Designing an antibody Fv against the helices of a histidine kinase

A helical surface poses a chemical problem for an antibody. Its backbone hydrogen bonds are largely satisfied internally, so recognition depends mostly on side chains, and this site mixed charged, polar and nonpolar ones at close quarters. Covering a charged group costs it water, which a binder has to repay with a suitable partner. The target was a histidine kinase from an Eisenbacteria bacterium, possibly a single domain of it.

Target sequence: MAEPIDVPKLVHDLRNPLNSISMTAELAKLQLMQGEAAEAVAGNLDAIIRICRSCSTQLDEVSRAAKASGSSQDQGK

Starting Fv: VH: EVQLVESGGGLVQPGGSLRLSCAASGFTISNYPIHWVRQAPGKGLEWVARILSKFNSKRYADSVKGRFTISADTSKNTAYLQMNSLRAEDTAVYYCSREDKDLGYAFDVWGQGTLVTVSS VL: DIQMTQSPSSLSASVGDRVTITCRASQDIYLLLAWYQQKPGKAPKLLIYSASTLQSGVPSRFSGSRSGTDFTLTISSLQPEDFATYYCQQSLVLPYTFGQGTKVEIK

Folding the sequences together gives this model.
């Protein structure tokens, strides 16, 4: 578990999935314009949703690590 | 307590048909994707089919498309796998499983499995 | 389809050993990787989801990690009840795909 938070690494780790989301969304748009089967388009939209949730999980992990390592017991209630 | 219980496995001849059942308890199947996963004797796991019963949305592995049909009866809280035109390579233990999006879309609940043997 | 390549296919280890199993995805799957344990005659059991999060009730000697498309399951101190076959599985896109399995034998 990293300590303290490596901000450059966090930025890098978020840009990769964001780029993938953008590329997958562009592919889904192209598939719609080309009249590809709805299943293929839905599959790409589903992948986008899953990548988004994976990023959220990663951010939750970073947030918990930050609180555990040095943000003290400053928990508002 | 969350459970899945498969039934309906057995011995069948090539070209025959069999219907598997997956009875759920402790949760409502319309709230989760339900999958079938099979395991040939001594082999690994192979995904077979999925249903989103709330939307009647179904997906199949290429190896079973056109031969297998996944379905659900939400009033009985049960999913089914209708297997037609069975082949020797369909011989496997068939598991049903529940996918949970809050657990990284992993399969958090599995049934005990039901054996399907396709042999002349 | 996403290929999941798992290694080794089998291993033998003594009680107390540190055991490492690896799984590689043929494309980025982010954190969408689960680890399962299967004992003979039983259904698979979820150990780890989202690459590194332990499922409820799973002993803390199990851990998972990710480096890019390489994923690792580690058992820090192997116990007799850990005799089983282990599978990784990607959950980014259908068809969901599994590694071929790693059989762990206790000496």
């Amino acid at each position: 578990m990293a300590e303290p938070i490596d901000v450059p690494k966090l930025v890098h780790d978020l840009r990769n999935p964001l780029n993938s989301i953008s590329m997958t969304a562009e592919l889904a748009k192209l598939q719609l314009m080309q009249g590809e089967a709805a299943e293929a388009v839905a599959g790409n939209l589903d992948a986008i949703i899953r990548i988004c949730r994976s990023c959220s999980t990663q951010l939750d992990e970073v947030s918990r690590a930050a609180k555990a390592s040095g943000s003290s017991q400053d928990q508002g209630k | 307590e969350v459970q899945l219980v498969e039934s309906g496995g057995g011995l069948v001849q090539p070209g025959g048909s069999l219907r598997l059942s997956c009875a759920a308890s402790g949760f409502t199947i319309s709230n989760y994707p339900i999958h079938w996963v099979r395991q040939a004797p001594g082999k690994g796991l192979e995904w077979v089919a999925r249903i989103l019963s709330k939307f009647n949305s179904k997906r199949y592995a290429d190896s079973v498309k056109g031969r297998f049909t996944i379905s659900a009866d939400t009033s009985k809280n049960t999913a089914y796998l209708q297997m037609n035109s069975l082949r020797a390579e369909d011989t496997a233990v068939y598991y049903c499983s529940r996918e949970d999006k809050d657990l990284g879309y992993a399969f958090d609940v599995w049934g005990q499995g039901t054996l399907v043997t396709v042999s002349s | 389809d996403i290929q999941m390549t798992q290694s080794p296919s089998s291993l033998s280890a003594s009680v107390g050993d540190r055991v490492t199993i690896t799984c590689r995805a043929s494309q980025d799957i982010y954190l969408l990787l689960a680890w399962y344990q299967q004992k003979p005659g039983k259904a698979p059991k979820l150990l780890i989801y989202s690459a590194s999060t332990l499922q409820s009730g799973v002993p803390s000697r199990f851990s998972g990690s990710r480096s890019g498309t390489d994923f690792t399951l580690t058992i820090s101190s192997l116990q007799p009840e850990d005799f089983a076959t282990y599978y990784c599985q990607q959950s980014l896109v259908l068809p969901y795909t599994f590694g071929q399995g790693t059989k762990v034998e206790i000496k």

All structures and outcomes here were model predictions, and none was checked by experiment. HC and LC mark the antibody's heavy and light chains, each numbered sequentially, and residues without either label belong to the target.

At the start, HC CDR3 faced Arg50 and Arg53, while HC CDR2 reached Glu39. LC CDR1 and CDR3 also met Arg50 and covered a mostly uncharged stretch that included Pro17, Ala47, Ile51 and Ser54. Each variant was built on the best design so far, the current lead, and compared with it.

1. The first mutation was LC serine 91 to isoleucine, in CDR3, where the backbone formed a hydrogen bond to Arg50. The calculation favored it, and it became the current lead. The hydrogen bond survived, as a main-chain interaction can, and LC Leu32 gained packing against Ser54. The bulkier side chain may have helped indirectly by adjusting its neighbors.

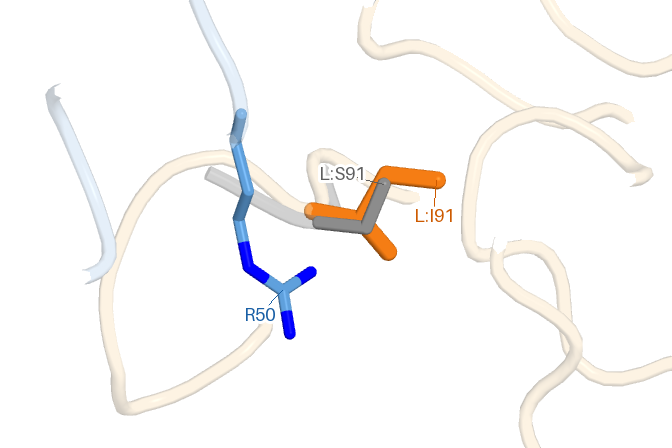
LC serine 91 to isoleucine beside Arg50, with the old side chain in gray, the new one in orange and the target in blue. Here and below, any dashes link polar atoms that lie close in one sampled model; some don't hold up in repeat predictions, and the text doesn't count them.

2. This variant combined HC arginine 59 to glutamine, LC tyrosine 30 to isoleucine and LC serine 52 to threonine. HC Arg59 had formed a salt bridge with Glu39, and LC Ser52 had only grazed Glu61. LC Tyr30 had rested on Pro17 and Ile51 while hydrogen bonding to Ser20. The set was disfavored. LC Ile30 kept the packing and added Ser54, but had no hydroxyl for Ser20. The Glu39 bridge disappeared, and LC Thr52 made no lasting contact. Elsewhere, HC Arg50 paired with Asp46 but came near the target's own, like-charged Arg50. Lost polar contacts and repulsion could both have contributed.

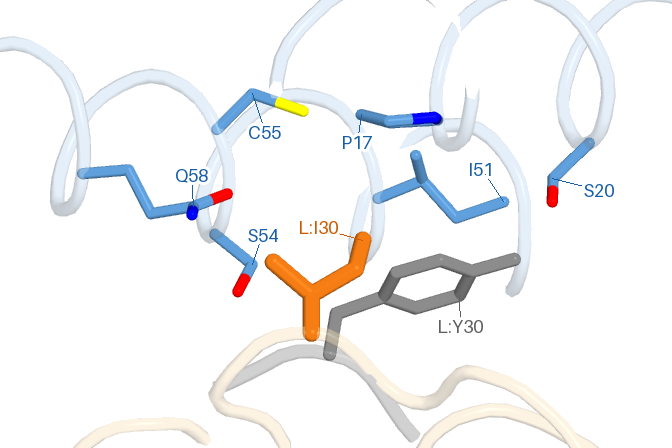
LC tyrosine 30 to isoleucine, with Pro17, Ser20, Ile51, Ser54, Cys55 and Gln58.

3. Next came HC arginine 59 to lysine, LC leucine 32 to alanine and LC leucine 92 to glycine. HC Arg59 had paired with Glu39, LC Leu32 had lain against Arg50 and Ser54, and LC Leu92 had covered Ala47 and Ile51. The calculation strongly disfavored the variant and could not place it reliably on the target. Lysine preserved the charge, so removing so much nonpolar surface from the leucine positions seemed the likelier cause, though this was not isolated.

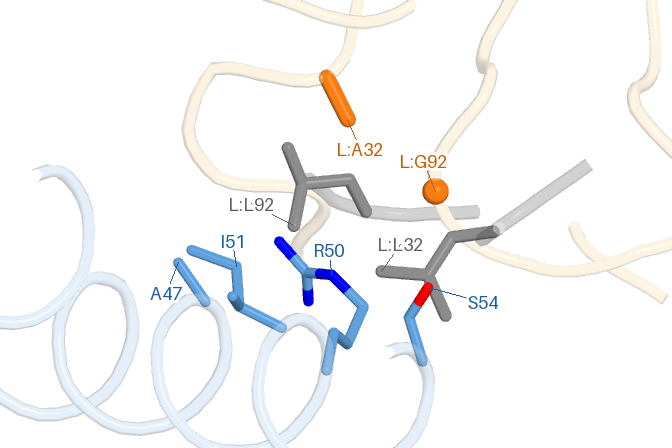
LC leucine 92 to glycine and LC leucine 32 to alanine, with Ala47, Arg50, Ile51 and Ser54.

4. HC glutamate 99 to aspartate shortened the CDR3 side chain that formed a salt bridge with Arg50. This mutation was heavily disfavored, and no dependable complex emerged. Since the charge was unchanged, geometry probably mattered: a carboxylate held one methylene closer to the backbone may not have reached the arginine.

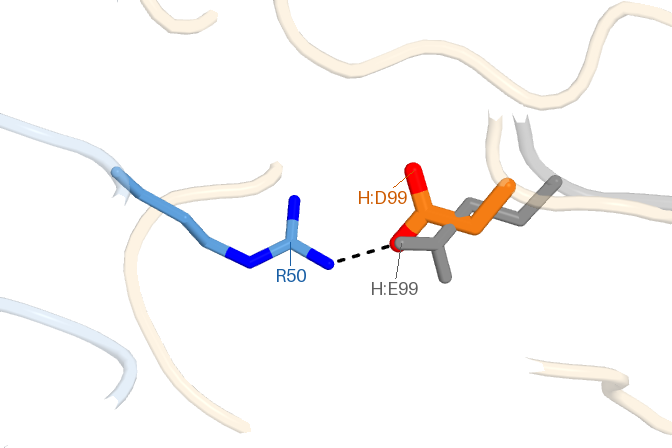
HC glutamate 99 to aspartate, with Arg50.

5. HC threonine 28 to serine removed a methyl group from a CDR1 residue with no stable target contact. The calculation was essentially indifferent, and the lead was retained. The serine also stayed clear of the target. HC Arg59 lost its hold on Glu39 in this model, a hint that their salt bridge contributed little.

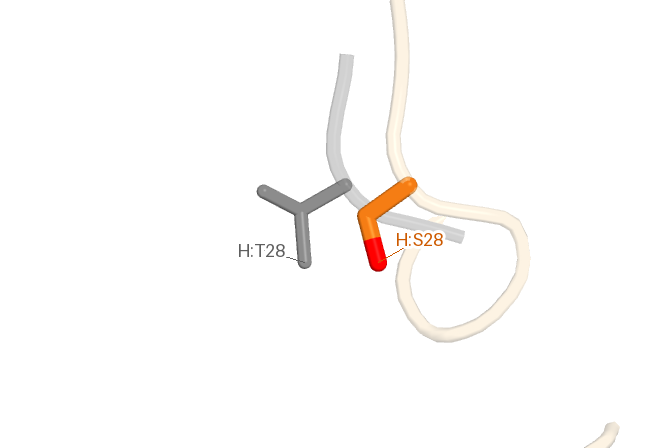
HC threonine 28 to serine, with no target residue near enough to draw.

6. HC phenylalanine 55 to tyrosine added a hydroxyl to a CDR2 ring that did not consistently touch the target. This variant was favored and became the current lead, with LC Ile91 carried along. The tyrosine made no persistent contact either, and the bridge from HC Arg59 to Glu39 was lost. The contacts did not explain the gain.

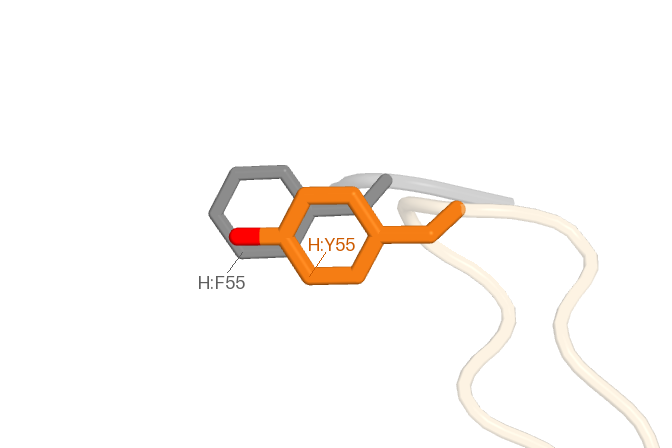
HC phenylalanine 55 to tyrosine, with no target residue close enough to show.

7. HC glutamate 99 to tyrosine was joined by LC tyrosine 30 to valine and LC leucine 31 to threonine. HC Glu99 had paired with Arg50, and LC Tyr30 had contacted Pro17, Ser20 and Ile51. LC Leu31 had packed against Thr57 and Gln58, its backbone hydrogen bonding to Ser54. The combination was strongly disfavored, leaving no trustworthy structure of the complex. Given variant 4, losing the glutamate might have sufficed, but the smaller LC side chains could have added to the cost.

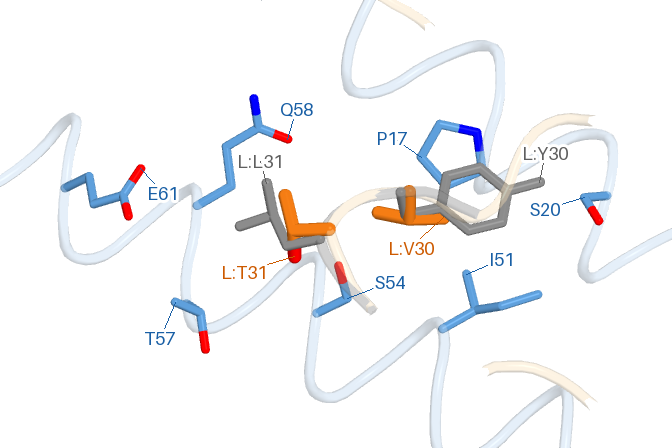
LC tyrosine 30 to valine and LC leucine 31 to threonine, laid onto the earlier design's pose, with Pro17, Ser20, Ile51, Ser54, Thr57, Gln58 and Glu61.

8. HC tyrosine 105 to aspartate replaced a CDR3 residue that lay against Arg50 and Arg53 and hydrogen bonded to the latter. The calculation disfavored the exchange. The aspartate still touched Arg50 and formed a salt bridge with Arg53, but no longer packed against it. Arginine offers a flat guanidinium group and an aliphatic stem as well as a charge, and a broad ring apparently served these better than another acid did.

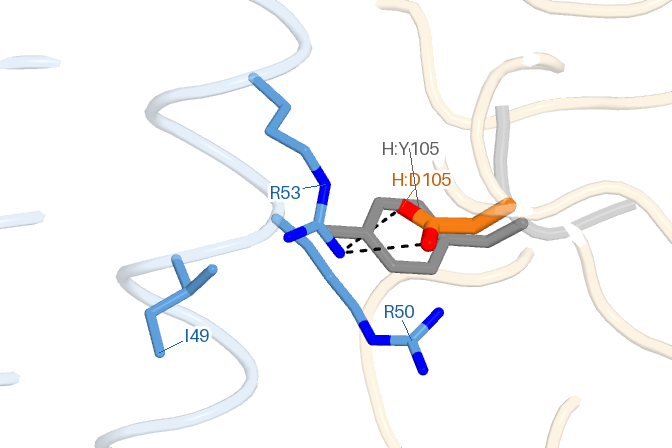
HC tyrosine 105 to aspartate, with Ile49, Arg50 and Arg53.

9. This variant carried LC serine 52 to arginine, LC isoleucine 91 to asparagine and LC leucine 92 to glutamate. These positions had, respectively, brushed Glu61, made a backbone hydrogen bond to Arg50, and covered Ala47 and Ile51. It was disfavored by a wide margin, and its placement was uncertain. Putting a carboxylate against a nonpolar patch was a plausible cause, although the other mutations could not be excluded.

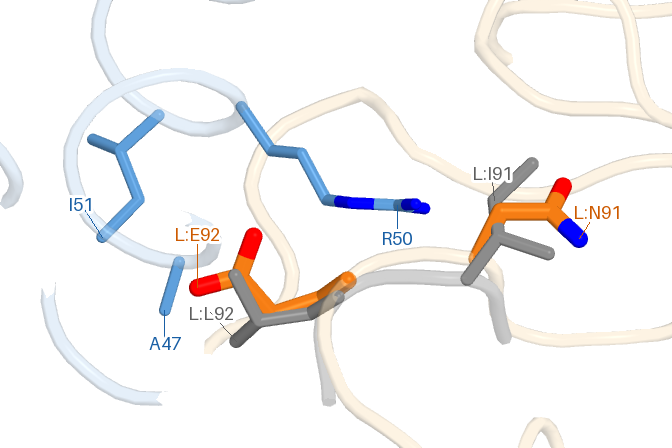
LC leucine 92 to glutamate and LC isoleucine 91 to asparagine, laid onto the earlier design's pose, with Ala47, Arg50 and Ile51.

10. HC lysine 101 to glutamate reversed the charge of a CDR3 residue whose backbone hydrogen bonded to Arg53. It was neither favored nor disfavored, so the lead stood. The glutamate kept that bond and added a salt bridge to Arg53. With HC Asp102 already paired to this arginine, the extra attraction may only have offset the cost of shedding water.

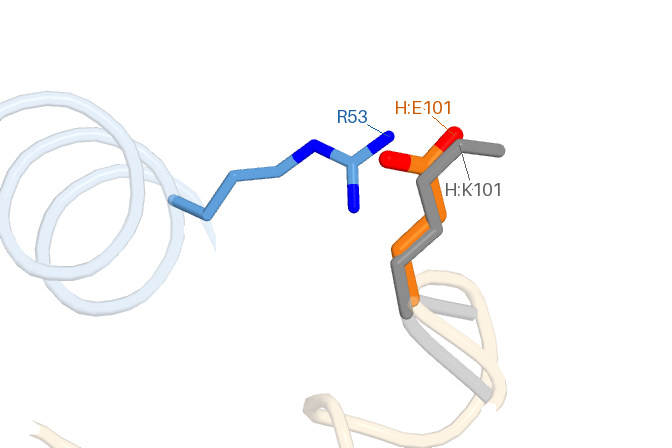
HC lysine 101 to glutamate, with Arg53.

11. LC leucine 32 to glutamine put an amide where a nonpolar CDR1 side chain had packed against Arg50 and Ser54. The calculation strongly disfavored it. The glutamine still touched Arg50 and hydrogen bonded to Ser54, but LC Leu92 lost its packing on Ala47 and Ile51. The leucines probably worked as a hydrophobic unit, whose disruption a new hydrogen bond could not repay.

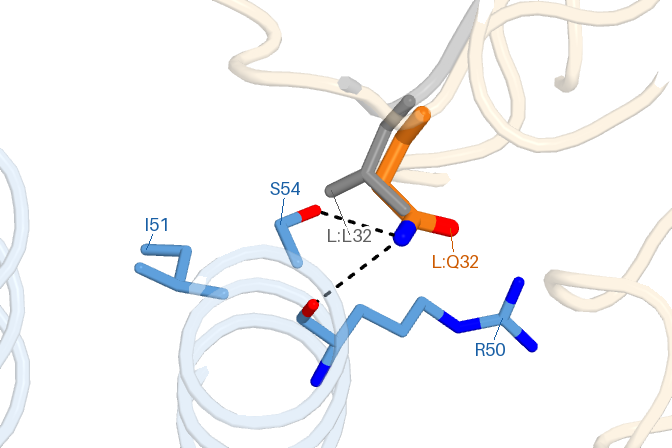
LC leucine 32 to glutamine, with Arg50, Ile51 and Ser54.

12. HC arginine 59 to alanine truncated a side chain that by then made only marginal contact with Glu39. The result was about neutral, and the mutation was not kept. The alanine had no regular target contact. Together with variants 5 and 6, this suggested that the arginine was dispensable.

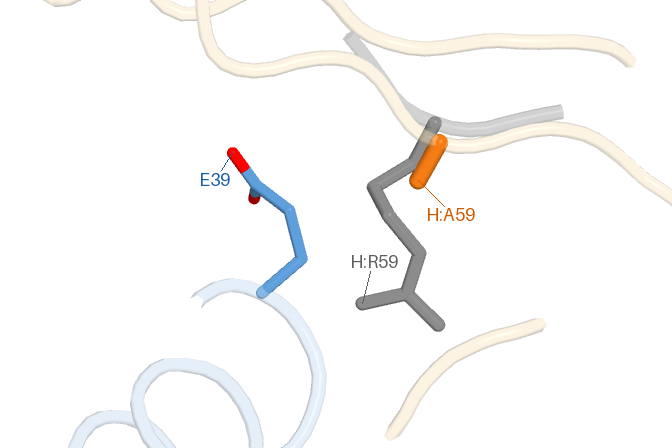
HC arginine 59 to alanine, with Glu39.

13. HC tyrosine 105 to proline accompanied LC tyrosine 30 to threonine and LC leucine 32 to glutamine. The original residues had covered Arg50 and Arg53; Pro17, Ser20 and Ile51; and Arg50 and Ser54, respectively. The variant was heavily disfavored, with no credible docked arrangement. The glutamine had already been costly alone, and removing both aromatic rings probably compounded the problem.

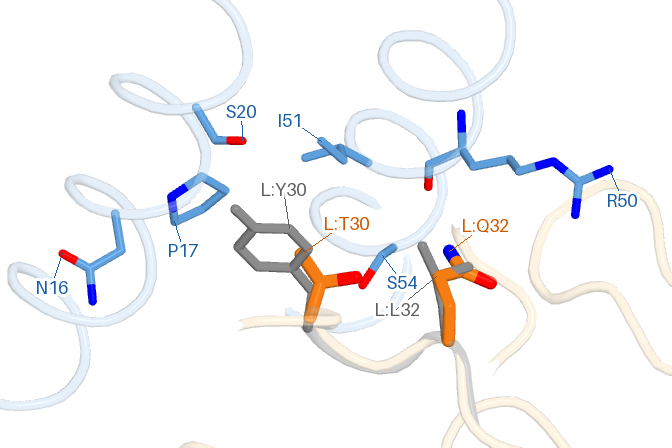
LC tyrosine 30 to threonine and LC leucine 32 to glutamine, laid onto the earlier design's pose, with Asn16, Pro17, Ser20, Arg50, Ile51 and Ser54.

14. HC threonine 28 to serine returned, together with LC isoleucine 91 to serine and LC leucine 94 to proline. Only LC Ile91 had steadily engaged the target, through its backbone bond to Arg50. The calculation favored this variant, making it the current lead. The restored serine kept the bond, the other two positions stayed out of contact, and LC Leu92 lost its packing on Ala47. Proline may have steadied LC CDR3, but it was never tried alone and the contacts did not account for the gain. Isoleucine was evidently not required in this setting.

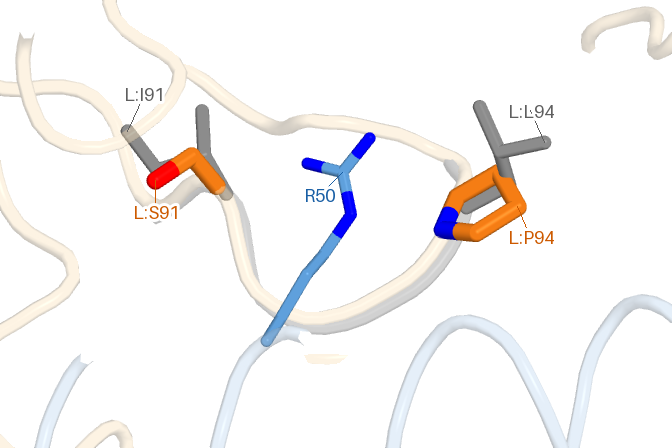
LC isoleucine 91 to serine and LC leucine 94 to proline, with Arg50.

15. HC aspartate 102 to glutamine was combined with LC tyrosine 30 to isoleucine and LC leucine 31 to glutamine. HC Asp102 had formed a salt bridge with Arg53, LC Tyr30 had met Pro17, Ser20 and Ile51, and LC Leu31 had engaged Ser54, Thr57 and Gln58. The set was strongly disfavored. HC Gln102 scarcely reached Arg53, which also lost its hydrogen bond to HC Tyr105 and sat near the like-charged HC Lys101. LC Ile30 retained only Ile51, and LC Gln31 only a hydrogen bond to Ser54. Weakened charge pairing and thinner packing probably both counted.

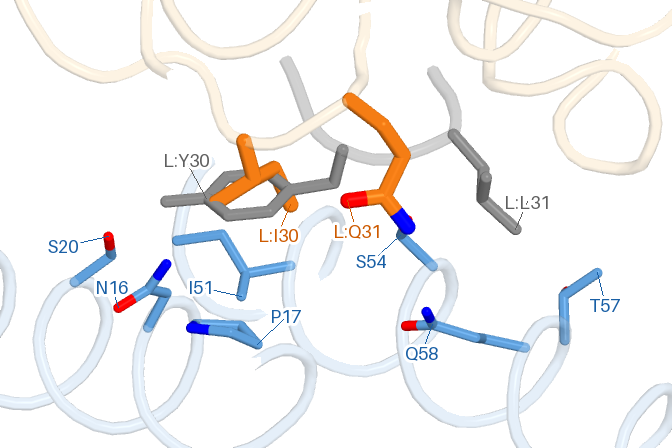
LC tyrosine 30 to isoleucine and LC leucine 31 to glutamine, with Asn16, Pro17, Ser20, Ile51, Ser54, Thr57 and Gln58.

The best design was variant 14, which differed from the start by HC Ser28, HC Tyr55 and LC Pro94. The calculation favored it greatly over the starting Fv, although its predicted interface was only moderately certain. None of the new residues steadily touched the target, so their effects were presumably indirect.

Final Fv: VH: EVQLVESGGGLVQPGGSLRLSCAASGFSISNYPIHWVRQAPGKGLEWVARILSKYNSKRYADSVKGRFTISADTSKNTAYLQMNSLRAEDTAVYYCSREDKDLGYAFDVWGQGTLVTVSS VL: DIQMTQSPSSLSASVGDRVTITCRASQDIYLLLAWYQQKPGKAPKLLIYSASTLQSGVPSRFSGSRSGTDFTLTISSLQPEDFATYYCQQSLVPPYTFGQGTKVEIK

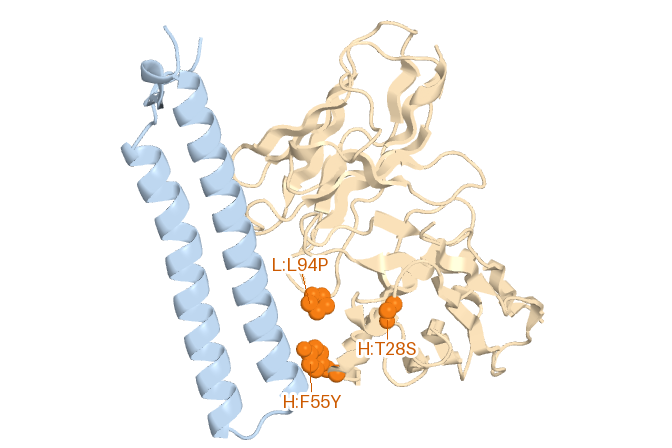
The whole final complex, with the target in pale blue, the binder in pale orange and the side chains that differ from the start as orange spheres.

For this target, the predictions favored meeting Arg50 and Arg53 with both charge and packing: a full-length glutamate at HC 99, an aromatic ring at HC 105 and, on less direct evidence, an aspartate at HC 102. Backbone hydrogen bonds from LC 91 and HC 101 tolerated some side-chain changes, and LC Tyr96 added packing on Arg50.

Around Ile51 and Ser54, the predictions favored nonpolar bulk, most clearly leucine at LC 32. Leucines at LC 31 and LC 92, and a tyrosine at LC 30 that reached Pro17 and Ser20, also appeared worth keeping, though they were only changed in combinations. Glu39, finally met by HC Ser57, did not seem to need a salt bridge. The changes to avoid were shortening the acid that paired with Arg50, shrinking the light chain's nonpolar patch, and trading close packing for an extra salt bridge or hydrogen bond.